Scientist: The target is a mobilization protein from Tenacibaculum, or possibly one domain of it: MLPKGRKFFKVFLENMNRNKLVKFRVTGLEKLAIENRAKNTGLSTSEFCRNTALGTTVKSKFTAEEFEVYNTLTIYHKNFTALSNLFKRKDPSLSNEVSLLAKQIKSHLDKIK

The starting design is a 69-residue minibinder: MSDEDKEGERYIRIAESLADSLEEAAEAYKKLIKLVSGKGDKPPAAALAEGFAALSALIRERLKKLRAA

Structure prediction before any mutation:
């Protein structure tokens, strides 16, 4: 079924704007790695994935060793957030302290991207 | 053992695991600081690593008091 010419031309022009969505599923570890690689290049996750898939050059800000430590600290941020929730009822003061440190890890990691 | 005693022991084990994890994170963060220190953001990173170690020490001190009681 061929579309009508005027509607086809309008759809063609709309494809010049980045208004279409591509979705895919990843594991939790893959998501973490993709997000960290995007941060390492100074790009959003969407920009990083689009550039990589289209074969454009993506330049890393981190060495491999730096990226590995960055990923480890990202994992600790999530683990501390989860652990803080375990103490909310039994020790809310400790829960708050751990939650604040987890947020500080996140904030600092975002700053040094 | 009573349910309350088992809950107390579970709390202590989880708190010890948290203290261990905080110490490991402090060491990981010190490594990151050394690797990126030429990029200019030293004081917040050093303070954060020290904060992890201090919170771990606080947790261990609280656990000593709970076990003594």
């Amino acid at each position: 079924m061929l579309p009508k010419g005027r509607k086809f031309f309008k759809v063609f022009l709309e494809n010049m704007n980045r208004n279409k969505l591509v979705k895919f599923r990843v594991t939790g570890l893959e998501k973490l790695a993709i997000e960290n690689r995007a941060k390492n290049t100074g790009l959003s996750t969407s920009e990083f994935c689009r550039n990589t898939a289209l074969g454009t050059t993506v330049k890393s800000k981190f060495t491999a060793e730096e990226f590995e430590v960055y990923n480890t600290l990202t994992i600790y941020h999530k683990n501390f957030t989860a652990l803080s929730n375990l103490f909310k009822r039994k020790d809310p003061s400790l829960s708050n302290e751990v939650s604040l440190l987890a947020k500080q890890i996140k904030s600092h990691l975002d700053k040094i991207k | 053992m009573s349910d309350e005693d088992k809950e107390g022991e579970r709390y202590i084990r989880i708190a010890e695991s948290l203290a261990d994890s905080l110490e490991e994170a402090a060491e990981a963060y010190k490594k990151l600081i050394k690797l990126v220190s030429g990029k200019g953001d030293k004081p917040p990173a050093a303070a954060l690593a020290e904060g992890f170690a201090a919170l771990s020490a606080l947790i261990r001190e609280r656990l000593k008091k709970l076990r003594a009681a």

Where does it sit?

Colleague: Its two helices lie against a mostly helical site. The target offers a hydrophobic strip including L73, Y76, F80, L83, F87 and L101, with E65 and E66 at one end and K90 and D91 at the other. All structures and binding changes here are computed predictions, not observations.

Scientist: Each trial edits the parent sequence, the best binder so far. Binder Y29 touches target L73 and hydrogen-bonds to H108, while binder L55 meets target E97 and L101. Does predicted binding survive Y29→R/L55→R intact?

Colleague: No, it weakens, and no reliable pose emerges. Placing charges beside the target's leucines may be costly.

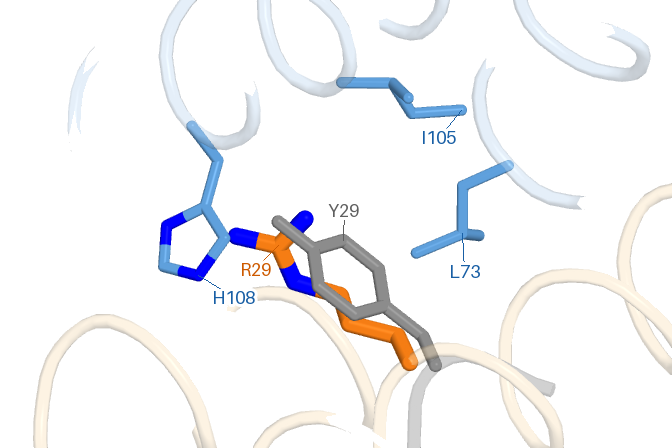
Y29→R near target L73, I105 and H108, with the old side chain gray, the new one orange and target residues blue. Here and below, any dashes link polar atoms that lie close in one sampled model; a bond that most other predictions lack is treated as absent in the text.

Scientist: Binder E7 touches target K90, and binder A15 target F87. Would modelled binding be better or worse after E7→N/A15→Q?

Colleague: Worse, apparently. The binder's placement is uncertain, so contacts cannot say why.

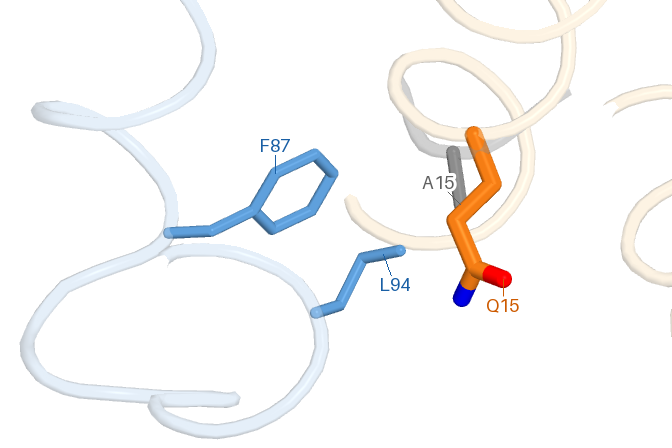
A15→Q near target F87 and L94.

Scientist: Binder A45 grazes target H108, and binder F52 rests on target L101 and I105. Is A45→I/F52→Y predicted to outperform the parent sequence?

Colleague: No, it underperforms, without a dependable pose. Tyrosine's hydroxyl may suit that greasy patch poorly, though either edit could be responsible.

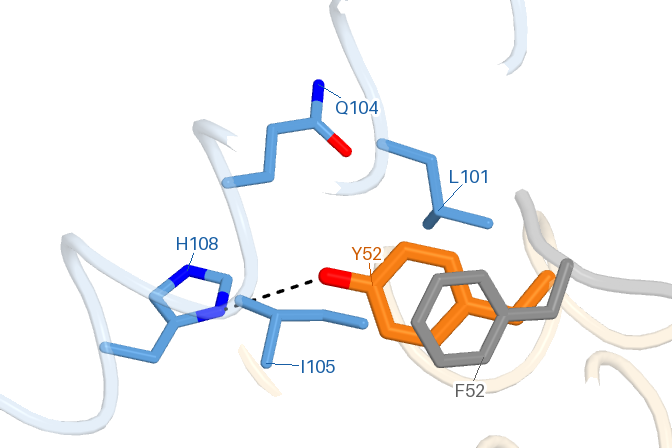
F52→Y near target L101, Q104, I105 and H108.

Scientist: Binder Y11 lies against target F87 and hydrogen-bonds to D91; binder G51 has no lasting contact. Is Y11→R/G51→Y a predicted improvement?

Colleague: No, a step backward, with the pose unresolved. Arginine may be a poor substitute for a ring that both packs and hydrogen-bonds.

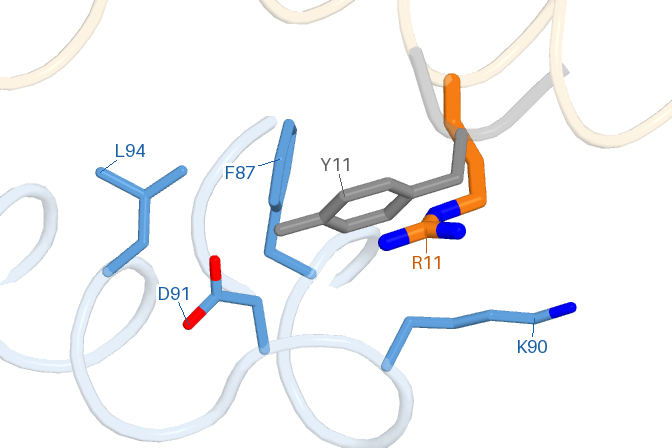
Y11→R near target F87, K90, D91 and L94.

Scientist: Binder A28 touches target L73, and binder R62 forms a salt bridge with target D91. Does computed binding survive A28→L/R62→S?

Colleague: No, it weakens, and the binder cannot be placed reliably. Serine cannot keep the salt bridge, which may contribute.

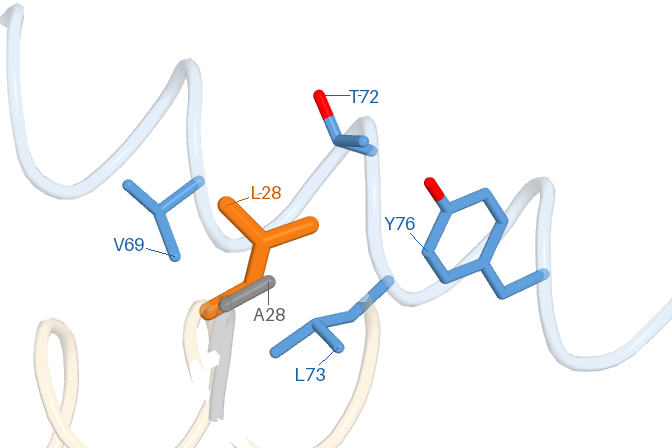
A28→L near target V69, T72, L73 and Y76.

Scientist: Return to binder Y11, on target F87 and D91, and the contact-free binder G51. Is binding expected to be better or worse after Y11→W/G51→W?

Colleague: Worse, with no trustworthy pose. Both trials at this pair remove the tyrosine and put a large ring at 51, so the causes are inseparable.

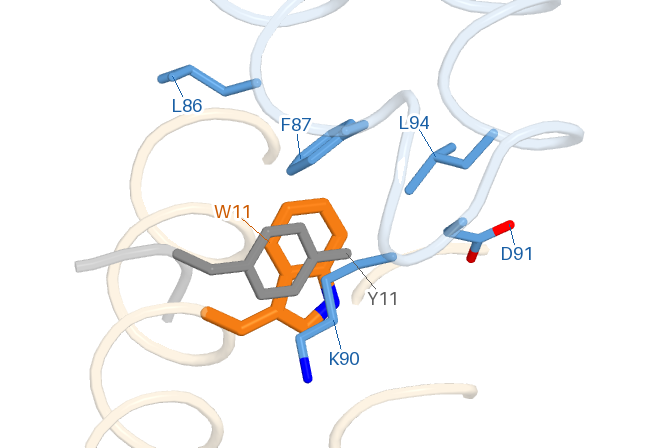
Y11→W near target F87, K90 and D91.

Scientist: Binder R10 has no stable partner, and binder I14 touches target L86 and F87. Does R10→E/I14→L outperform the parent sequence in predicted binding?

Colleague: Yes, it outperforms, and both edits carry forward. Binder L14 packs against target F87 and K90, and binder E10 brushes that lysine. Reversing the charge near K90 may help, as may leucine's shape.

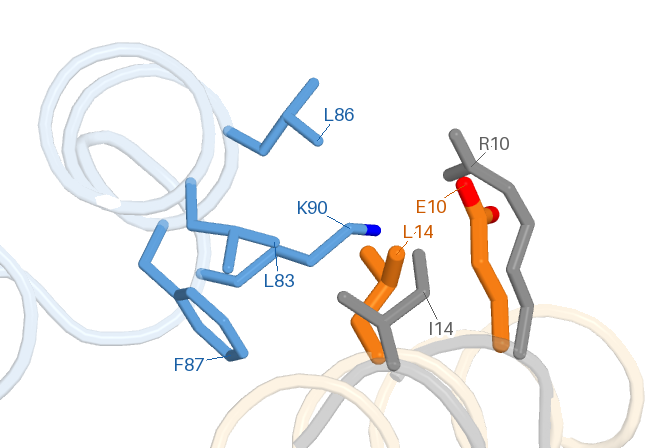
R10→E/I14→L near target L83, L86, F87 and K90.

Scientist: Binder S21 touches target F80, binder A25 target Y76 and F80, and binder loop residue V36 target E66. Is S21→I/A25→L/V36→Y predicted to be an improvement?

Colleague: No, a large step backward, leaving no clear pose. Position 25 may lack room for leucine against the target's rings.

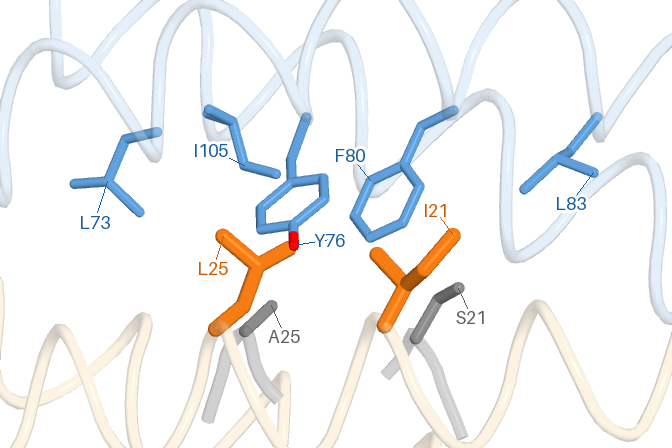
S21→I/A25→L near target Y76, F80 and L83.

Scientist: Binder E7 skims target R89 and K90, binder L14 meets target F87 and K90, and binder L18 nestles among target F80, L83, F87, L94 and V98. Does modelled binding survive E7→L/L14→E/L18→M?

Colleague: No, it weakens sharply, and the arrangement becomes uncertain. Adding charge beside target F87 while reshaping the central leucine plausibly disrupts hydrophobic packing.

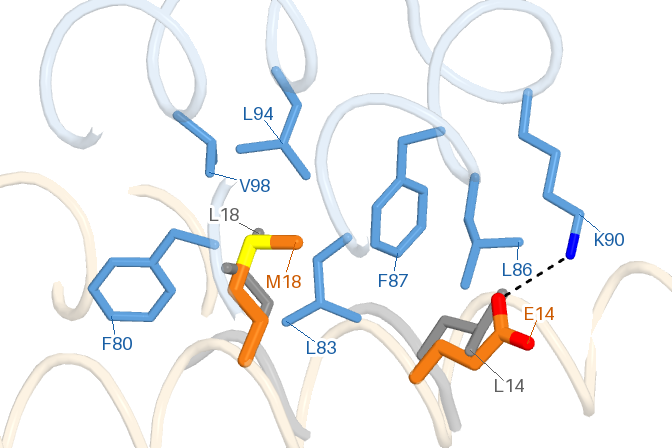
L14→E/L18→M near target F80, L83, F87, K90 and L94.

Scientist: Binder A15 now only grazes target F87, and binder S21 sits on target F80. Would predicted binding be better or worse after A15→L/S21→L?

Colleague: Better, and both are kept. Binder L15 packs against target F87, while binder L21 spans target Y76, N79, F80 and L83. Binder A28 gains target Y76, though binder I59 loses target L94. The leucines probably bury more of the hydrophobic strip.

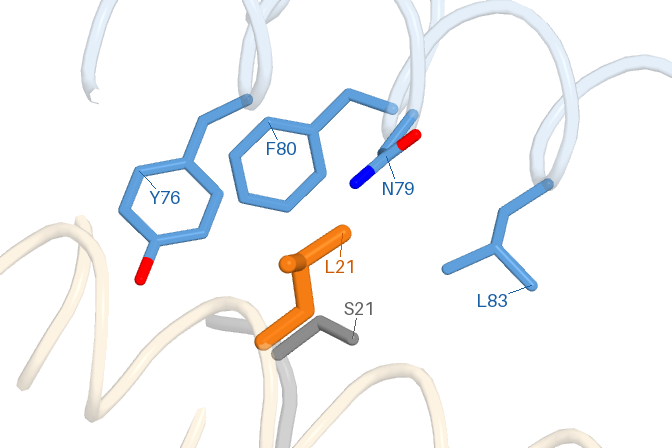
S21→L near target Y76, N79, F80 and L83.

Scientist: Binder E7 brushes target K90, and binder D41, in the second helix, has no regular contact. Is E7→M/D41→P expected to outperform the parent sequence?

Colleague: No, they perform alike, so neither edit stays. Neither new residue holds a contact, suggesting peripheral positions. Binder L32 loses target L73 and binder V36 loses target E66, at little apparent cost.

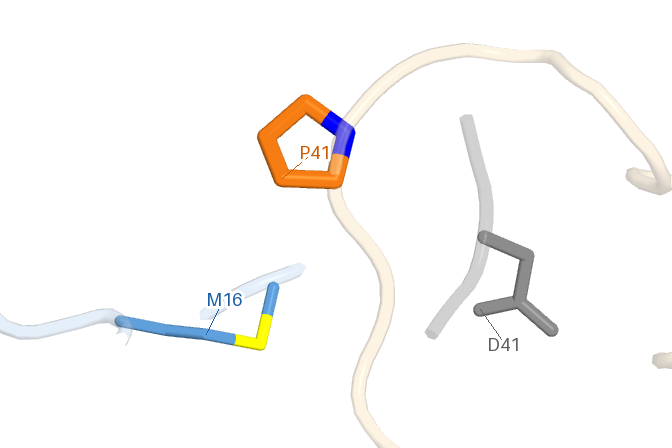
D41→P with target M16, the old binder laid onto the new pose.

Scientist: Binder L15 rests on target F87, and binder Y29 still engages target L73 and H108. Is L15→V/Y29→A a predicted improvement?

Colleague: No, a large step backward, with no credible pose. Both trials replacing Y29 fare poorly, suggesting its ring and hydrogen bond matter, although neither isolates it.

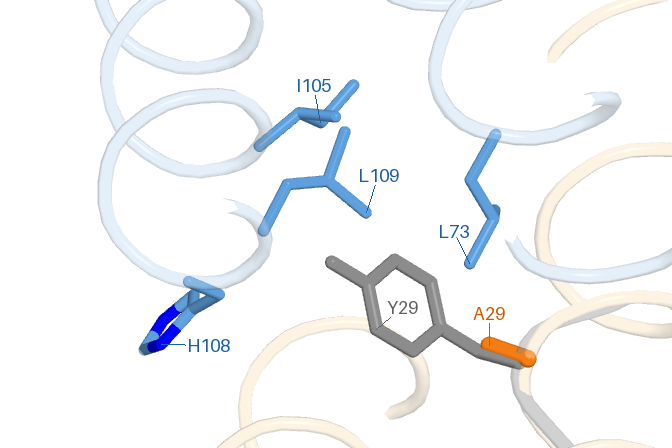
Y29→A near target L73, I105, H108 and L109.

Scientist: Binder E24 packs against and hydrogen-bonds to target Y76, and binder K31 touches target V69. Does computed binding survive E24→K/K31→Y?

Colleague: Yes, and it improves greatly, so both join the parent sequence. Each keeps its packing partner, but the hydrogen bond goes, binder A25 loses target Y76, and binder L32 loses target L73. Tyrosine may cover target V69 better, but the contacts don't explain so large a gain.

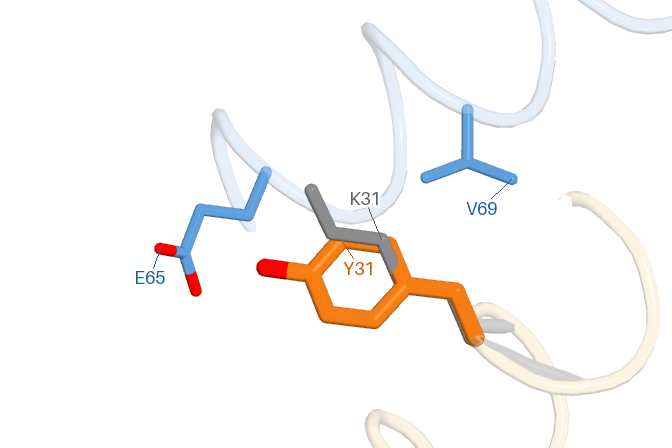
K31→Y near target E65 and V69, the old binder laid onto the new pose.

Scientist: Binder A28 touches target L73, binder L35 meets target E65 and E66, and binder G51 remains unengaged. Would modelled binding be better or worse after A28→Q/L35→I/G51→K?

Colleague: Better, and all three carry forward. Binder Q28 reaches target T72, L73 and Y76, and binder I35 keeps leucine's partners. Binder K51 lies along target L101 and hydrogen-bonds to Q104, a setting that plausibly suits lysine's greasy stem and polar tip. Binder F52 gains target F80, while binder E10 and L14 stop packing against target K90.

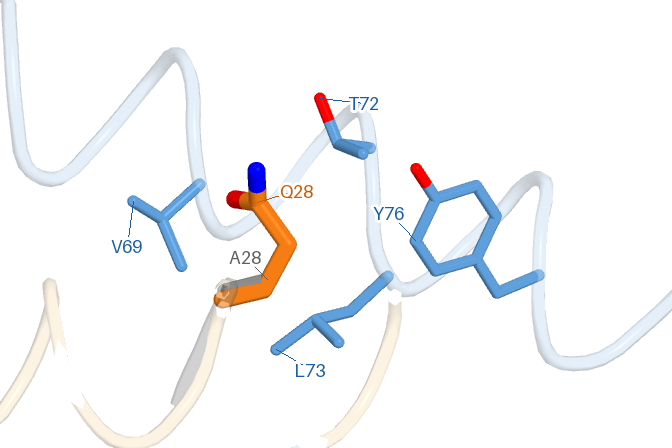
A28→Q near target V69, T72, L73 and Y76.

Scientist: Binder E23 has no persistent contact, and binder F52 touches target F80, L101 and I105. Is E23→G/F52→L predicted to outperform the parent sequence?

Colleague: No, they perform alike, and the parent sequence stands. Binder G23 stays unengaged, binder L52 keeps target F80 and L101, and binder Q28 loses target Y76. A smaller hydrophobic residue seems adequate at 52.

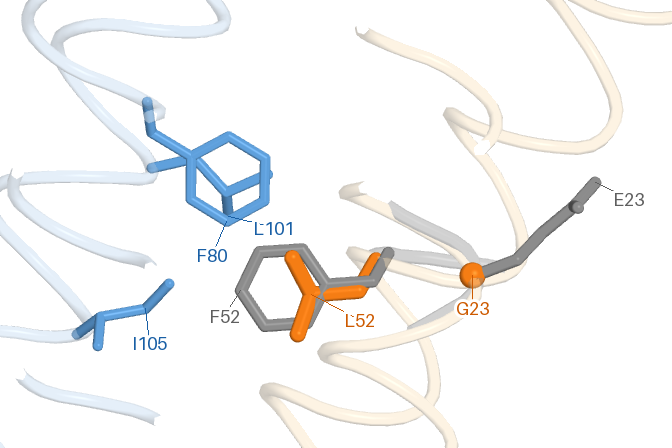
E23→G/F52→L with target F80, L101 and I105.

Scientist: Binder A25 touches target F80, and binder L48 target Q104 and H108. Is A25→V/L48→H expected to be an improvement?

Colleague: No, a large step backward. Binder V25 reaches target Y76, F80 and I105, but binder H48 retains only target H108. Binder K51 loses target L101, and binder F52 loses target F80. Valine may wedge the second helix away, or histidine may pack less well.

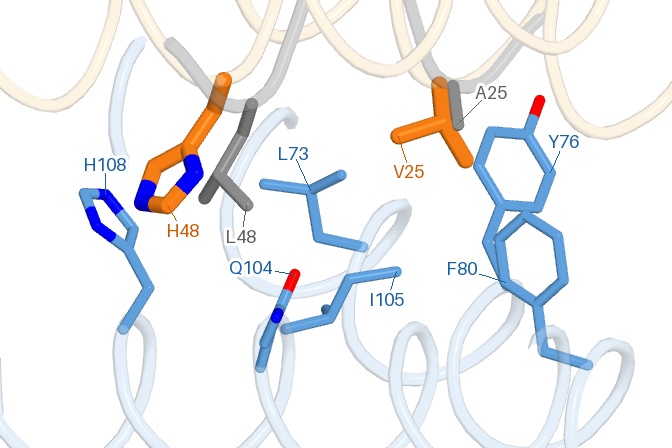
A25→V/L48→H near target Y76, F80, Q104, I105 and H108.

Scientist: Binder E10 skims target K90, binder L15 touches target F87, and binder Q28 meets target T72, L73 and Y76. Does predicted binding survive E10→D/L15→H/Q28→A?

Colleague: Yes, roughly intact, though the edits are not kept. Binder D10 has no lasting contact, binder H15 keeps target F87, and binder A28 keeps only target L73. Binder Y11 loses target D91, hydrogen bond included, perhaps offset by binder I59 regaining target L94.

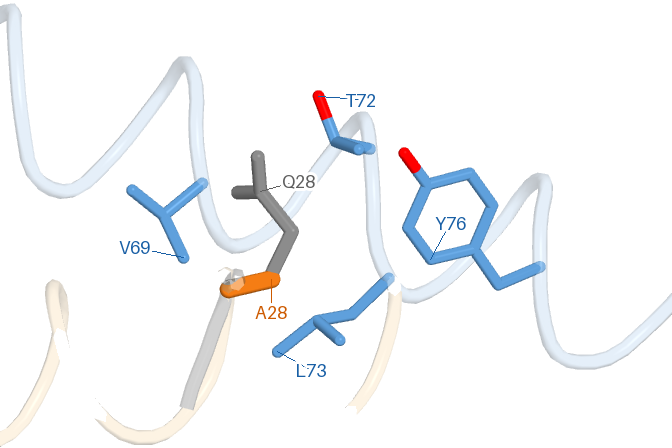
Q28→A near target V69, T72, L73 and Y76.

Scientist: Which design is best overall?

Colleague: The one carrying R10→E/I14→L/A15→L/S21→L/E24→K/A28→Q/K31→Y/L35→I/G51→K. It has a confidently modelled interface and is predicted to bind far better than the start: MSDEDKEGEEYIRLLESLADLLEKAAEQYKYLIKIVSGKGDKPPAAALAEKFAALSALIRERLKKLRAA

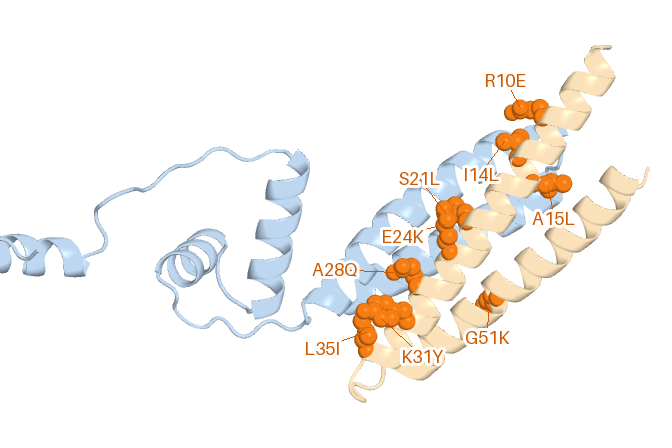
The final complex, with the target pale blue, the binder pale orange and side chains that differ from the start as orange spheres.

Scientist: What does this target want from a binder?

Colleague: The predictions favor hydrophobic coverage of target Y76, F80, L83 and F87, supplied by binder leucines at 14, 15, 18, 21 and 22. Around that core, they favor binder Y11 against target F87, binder R62 paired with target D91, and binder Y29 bonded to target H108. Binder K24 and Y31 together bring the largest predicted gain. On the binder's second helix, the favored set is leucine at 48, lysine at 51, and phenylalanine or leucine at 52.

Since edits always come in groups, single-position lessons are inferences. Still, the predictions argue against enlarging binder A25, replacing Y11 or Y29, or putting a charge at 14.